A binder for this site on bacterial holo-[acyl-carrier-protein] synthase faces two kinds of chemistry at once: aromatic and aliphatic side chains that are best shielded from water, and arginines and a lysine whose charges need water or a polar partner.

Target sequence: MRGEGVEPVAGDRVAQQQLNPPDCDRRALRYTLMKIIAHGIDLVDFPRLETLIRRHGERFLNRVFTEREQSDADSVRNRIEKLAGRFAAKEAVLKLIGTGWRGKIAWTDIEIVNNPTGQPVVKTSGEVRRIADKAGIEQITLSITHTANFAIASAVAVAEAG

Starting minibinder, 92 residues: DEEDEIESVEGFIEKSPDSSKPNKAVLKITYKSGSELFKSIDMEGKSKKEVRELAGEMLEAAKALGADEDEIFMAELDLAQALNELEEEEEQ

Structure prediction before any mutation:
């Protein structure tokens, strides 16, 4: 019996319960911590990517993909699938930030790498990082999937709710 | 010739050998016949932003002439890289 000797308050409407309003404030705060502020999606079919590589070779590869991305793709069985997913991811990110080529953007300012659990993550640098910072983007999350003939990527920008 | 299709589009900065003459942002359009068409922007007196806007218009004109969108994409990458390199040189 511990002093639930709250007896004095057995008929107390506040019953201890009025003493718990802080929980509402905490829930409201958590509810408003983060919000989605932008989304990009793109699809890349494998024949298109194969044609770009065949016609332009390293001119295309080096302008779109980092050395790490090219090395990663060379280390897997389905190189086209890996490159297509990353190309779609980069396009999705570029749509999300909305600038096109009119800024000082390089496609290699967006780098897609796998984290230790194998999930693709986005690294930004250069002008892309600068634009993302000015827009208040704290995180860009990414999902990539594919079929036999194309890859699709979805990118979502997340910011702290004001 | 109406049957002569565009094979490729390339972009670059043509630097003037005479330092008193301006650089140009250039698109080279090559047709399947081997014929070539050049479009250019004189960069004198223009900000880098203005040059990028005019380059975008030049790329849209090439698309209207029937250039494949992937060739336009490559030419856009060419020009963007060349303009970025030129800006870095001027900042040094």
């Amino acid at each position: 019996m511990r002093g639930e000797g709250v007896e004095p308050v057995a008929g107390d409407r506040v019953a201890q319960q009025q003493l718990n309003p802080p929980d509402c404030d905490r829930r409201a705060l958590r509810y408003t911590l983060m919000k989605i502020i932008a989304h990009g999606i793109d699809l890349v079919d494998f024949p298109r990517l194969e044609t770009l590589i065949r016609r332009h070779g390293e001119r295309f590869l080096n302008r779109v993909f980092t050395e790490r991305e090219q090395s990663d793709a060379d280390s897997v069985r389905n190189r086209i699938e890996k490159l297509a997913g990353r190309f779609a991811a980069k396009e999705a990110v570029l749509k999300l930030i909305g600038t096109g080529w009119r800024g000082k953007i390089a496609w290699t300012d967006i780098e897609i790498v796998n984290n230790p659990t194998g999930q693709p993550v986005v690294k930004t640098s250069g002008e892309v990082r600068r634009i993302a910072d000015k827009a208040g983007i704290e995180q860009i999350t990414l999902s990539i999937t594919h079929t036999a003939n194309f890859a699709i990527a979805s990118a979502v920008a997340v910011a702290e709710a004001g | 010739d109406e049957e002569d299709e565009i094979e490729s589009v390339e972009g670059f900065i043509e630097k003037s050998p005479d330092s008193s003459k301006p650089n140009k942002a250039v698109l080279k359009i090559t047709y399947k016949s081997g014929s070539e068409l050049f479009k250019s922007i004189d960069m004198e007196g223009k900000s880098k932003k203005e040059v990028r806007e005019l380059a975008g218009e030049m790329l849209e004109a090439a698309k209207a002439l029937g250039a494949d969108e992937d060739e336009i994409f490559m030419a856009e990458l060419d020009l963007a890289q060349a303009l970025n390199e030129l800006e870095e040189e001027e900042e040094q």

All structures and mutational effects here come from computation, with no experimental measurement.

In the starting design, helix 2 of the binder supplies most of the interface. Its Phe73, Met74 and Leu77 cover a patch that includes target Leu52, Phe60, Val64, Phe87 and Trp107, while its Asp70, Glu71 and Asp78 pair with target arginines. Both binder helices reach the target loop bearing Trp101. Each trial modifies the current lead, initially the starting design, and is compared with it.

Trial 1, G56Q in helix 1, is predicted to be neutral. The glycine has no steady target contact, and the glutamine only grazes target Arg102, which probably adds too little to matter. The mutation is not kept.

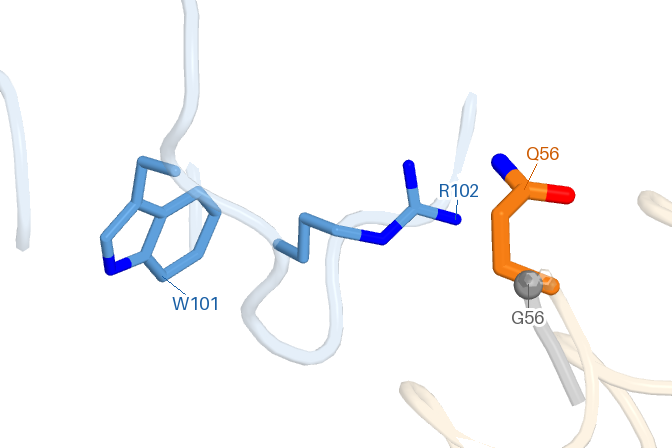
G56Q with target Trp101 and Arg102, showing the old side chain in gray, the new one in orange and target residues in blue. Throughout, dashed lines are the polar contacts of just the one model drawn; the description keeps to bonds found in a majority of the models.

In trial 2, A80Q in helix 2 leaves the modelled interaction about the same. Unlike alanine, the glutamine reaches target Trp101 and hydrogen-bonds to the backbone of target Gly103 and Ile105. Binder Glu7 and Glu87 lose their salt bridges, which may offset the gain. The current lead stands.

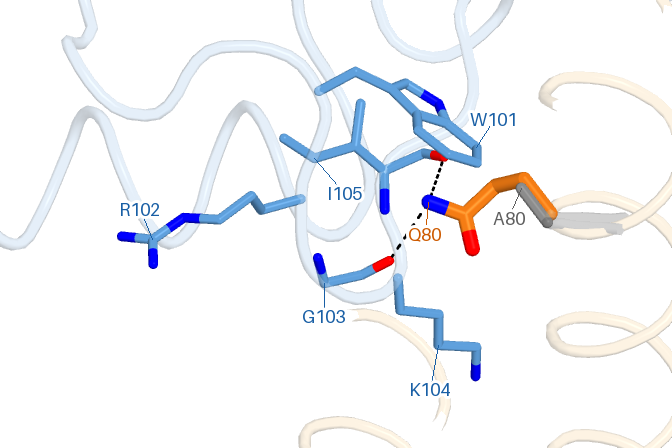
A80Q and the target loop from Trp101 to Ile105.

Trial 3 makes E53K/M74F, and the predicted effect is strongly negative. Binder position 53 has no steady target contact in either form. At binder position 74, the ring gives up methionine's contact with target Leu52 and meets target Arg63, while neighboring binder Phe73 loses target Val64. A rigid ring may fit less well than a flexible chain, although neither mutation is tested alone.

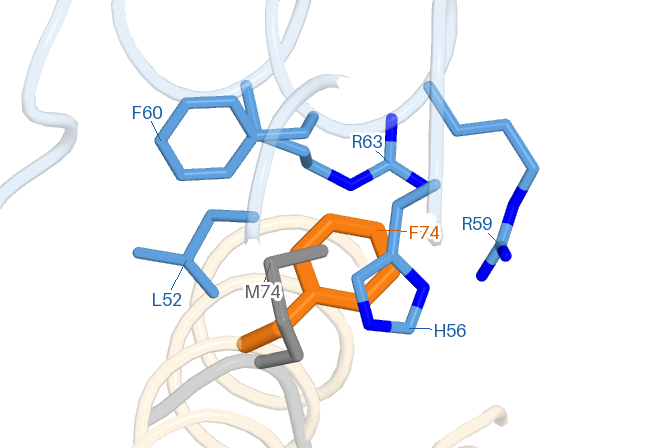
M74F with target Leu52, His56, Arg59, Phe60 and Arg63.

Trial 4, D70S/F73Y, is predicted to destabilize the complex greatly. In the current lead, binder Asp70 forms a salt bridge with target Arg48, and binder Phe73 sits among target Phe60, Val64, Phe87 and Trp107. The mutant cannot be placed reliably on the target. The lost charge, a hydroxyl entering a nonpolar pocket, or both could be responsible.

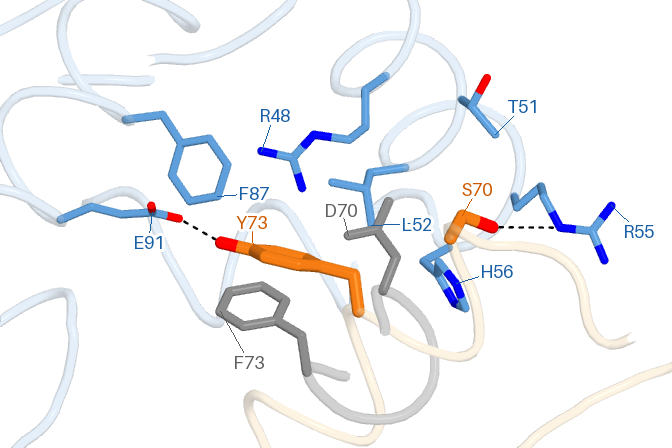
D70S/F73Y with target residues including Arg48, Leu52 and Phe87.

With F73M in trial 5, the modelled interaction is essentially unchanged. Methionine keeps the contacts with target Phe60, Phe87 and Trp107 and trades Val64 for Leu52. This suggests that the pocket accepts hydrophobic bulk without requiring a ring. The current lead retains Phe73.

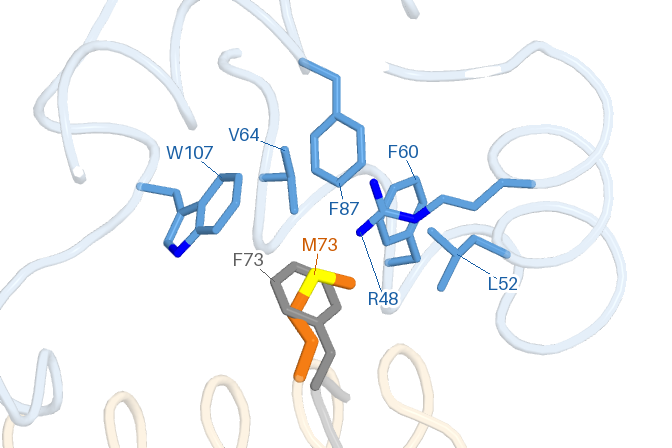
F73M with target Leu52, Phe60, Val64, Phe87 and Trp107.

Trial 6 combines E10N/E53V and is predicted to be neutral. Binder position 10, in strand 1, only brushes target Arg59 before and after, and binder position 53, in helix 1, still makes no steady contact. Both appear peripheral, and neither mutation is kept.

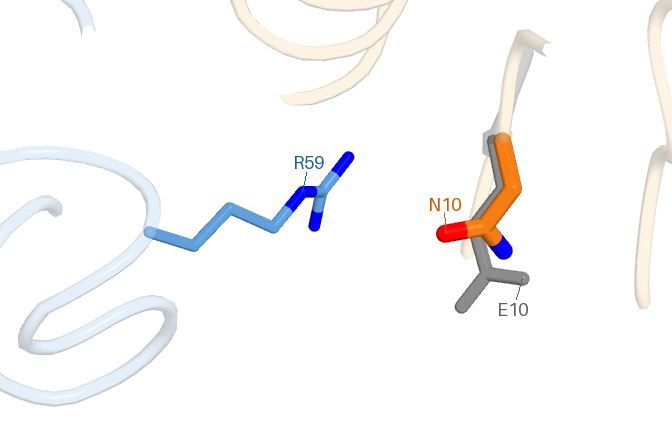
E10N with target Arg59.

In trial 7, F73A makes the modelled interaction much weaker, and no dependable binding arrangement emerges. A methyl group presumably cannot fill the space among target Phe60, Val64, Phe87 and Trp107. Together with the tolerated methionine, this points to a need for a large nonpolar side chain.

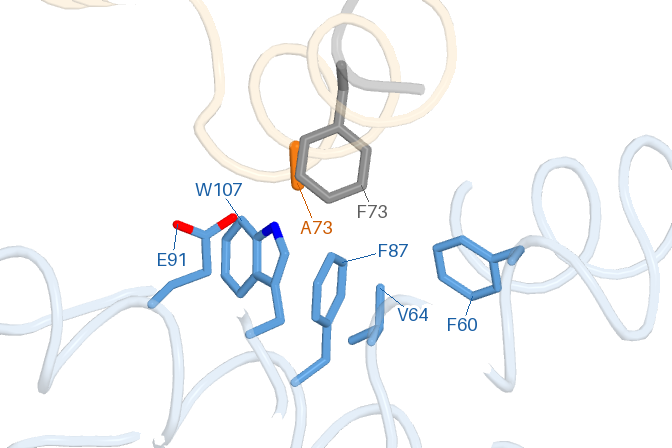
F73A with target Phe60, Val64, Phe87 and Trp107.

The predicted effect of E53N/L83K, trial 8, is negative. Neither position has a steady target contact before or after, so direct contacts do not explain the result. Binder Glu87 does lose its salt bridge with target Lys104. The new lysine, one helical turn from Glu87, might compete for that acid, but its role is not isolated.

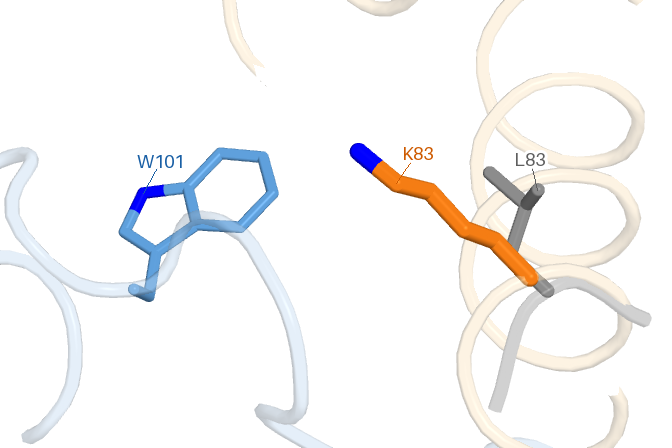
L83K with target Trp101.

Trial 9, D70Y/L77W, is predicted to be strongly deleterious. It removes the acid paired with target Arg48 and enlarges the residue lying against target Arg63 and Trp107. The mutant's placement is too uncertain for contacts to be read. Crowding at either position and loss of the salt bridge are plausible causes.

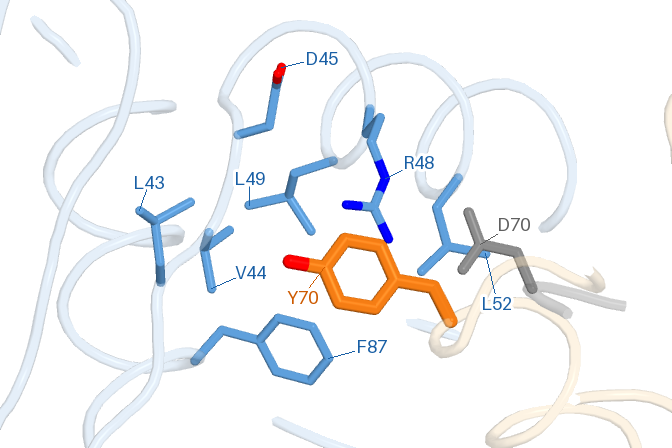
D70Y with target residues including Asp45, Arg48, Leu52 and Phe87.

D78T, in trial 10, weakens the modelled interaction. Binder Asp78 in helix 2 forms salt bridges with target Arg59 and Arg63, whereas threonine simply rests against Arg63. Binder Glu7 also loses its bridge to target Arg55. Charge and shape change together, so this trial alone cannot say which matters.

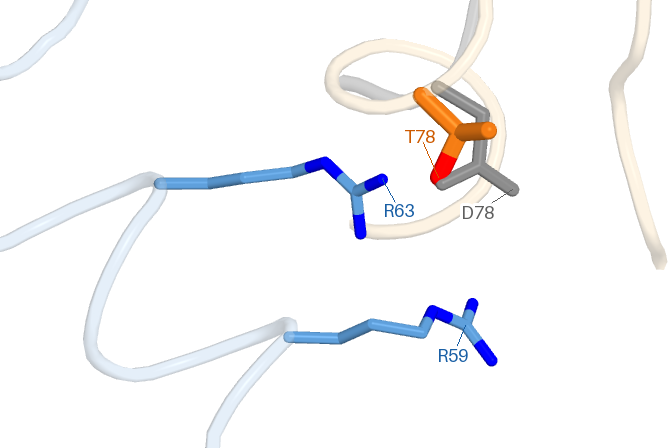
D78T with target Arg59 and Arg63.

Trial 11 makes D78A, which is predicted to be neutral and is not kept. Alanine also forfeits both salt bridges and scarcely reaches target Arg63, so lost charge alone seems insufficient to explain the threonine result. Alanine suits a helix better than beta-branched threonine does, and new packing of binder Arg52 on target Arg102 and binder Glu87 on target Lys104 may compensate.

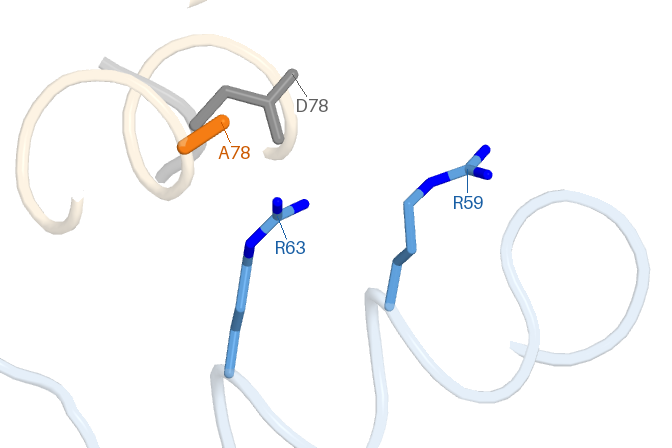
D78A with target Arg59 and Arg63.

In trial 12, D70F is predicted to destabilize the complex severely. The ring touches target Arg48, Leu52 and Phe87 but cannot form aspartate's salt bridge with Arg48. Binder Met74 also loses target Leu52, and binder Glu7 its salt bridge. Because this mutation stands alone, it gives clearer evidence that a small acid suits this position better than an aromatic ring.

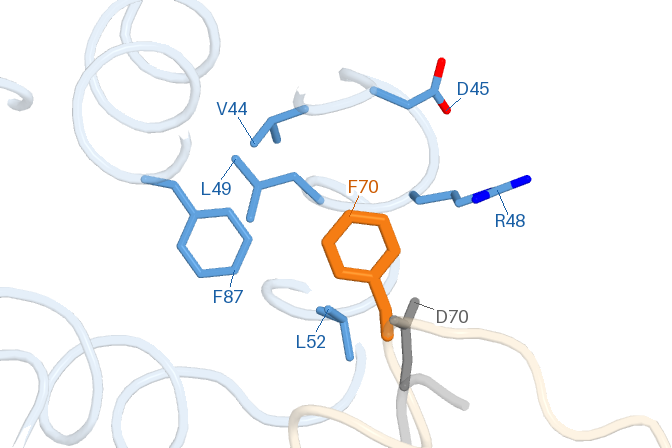
D70F with target residues including Arg48, Leu52 and Phe87.

Trial 13, E7D/A80Q, is predicted to be beneficial and becomes the current lead. In strand 1, the shorter Asp7 keeps both the backbone hydrogen bond and the salt bridge with target Arg55. Binder Gln80 lies against target Trp101 and Ile105, binder Asn84 gains a hydrogen bond to the Ile105 backbone, and binder Glu87 packs against target Lys104. A80Q alone is neutral and loses the bridge from binder position 7, so aspartate may let both sets of contacts coexist. E7D is not tested alone, however.

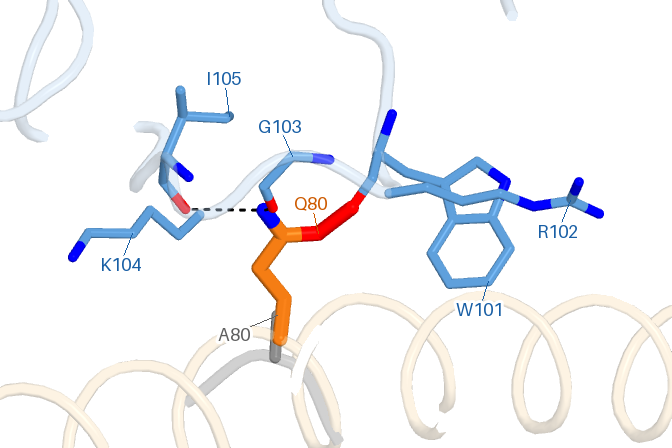
A80Q with target Trp101, Arg102, Gly103, Lys104 and Ile105.

Adding K15P/Q81A in trial 14 brings no appreciable predicted change. Binder position 15 is in a loop without steady target contact, and Ala81 touches target Arg63 as Gln81 does, suggesting that the amide is dispensable. The pair is not carried forward.

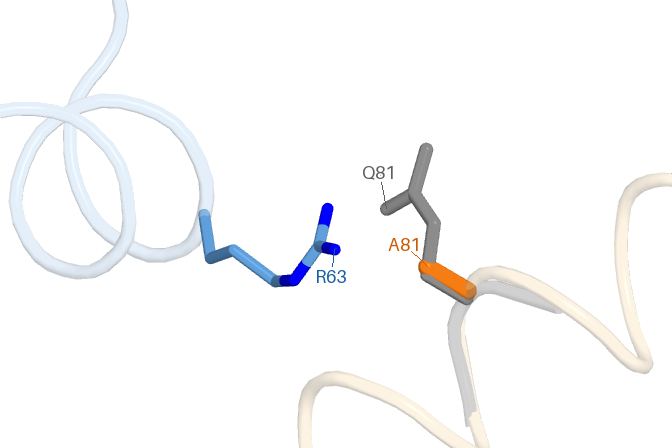
Q81A with target Arg63.

With E76K in trial 15, the modelled interaction gets stronger, and the mutation is kept. In the current lead, binder Glu76 both touches and hydrogen-bonds to target Trp101. Lysine keeps only the packing, but binder Arg52 and Leu79 gain contacts with the same tryptophan. Lysine's long chain and positive charge may suit the indole ring and help enclose it, although a cation–π interaction is only an inference.

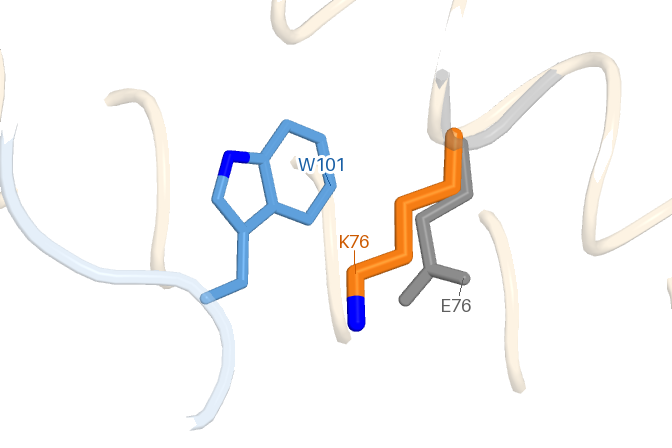
E76K with target Trp101.

The best design overall carries E7D/E76K/A80Q. It is predicted to bind better than the starting design, with a confidently modelled interface.

Final sequence: DEEDEIDSVEGFIEKSPDSSKPNKAVLKITYKSGSELFKSIDMEGKSKKEVRELAGEMLEAAKALGADEDEIFMAKLDLQQALNELEEEEEQ

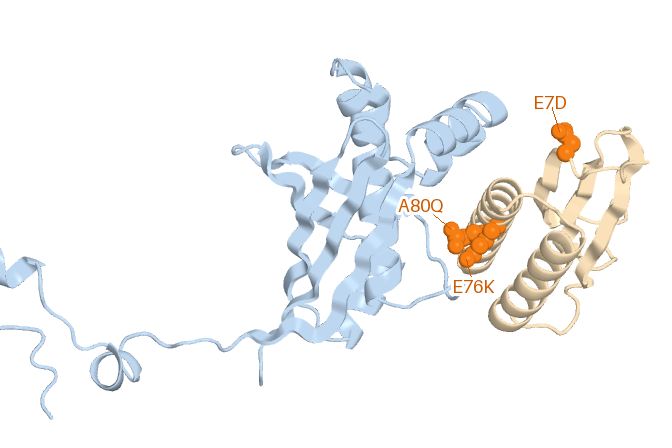
The final complex, with the target in pale blue, the binder in pale orange and side chains that differ from the start as orange spheres.

For this target, the predictions favor a binder helix with a large nonpolar residue, phenylalanine or methionine, at position 73 and aspartate at position 70 facing target Arg48. They also support retaining binder Met74 and Leu77, though only through paired mutations. Around target Trp101 they favor binder Lys76 and Gln80, the latter together with binder Asp7 at target Arg55. Binder positions 78 and 81 tolerate alanine. The changes to avoid are alanine at binder position 73, an aromatic ring at 70 and threonine at 78, along with, less certainly, tyrosine at 73, larger rings at 74 or 77 and lysine at 83.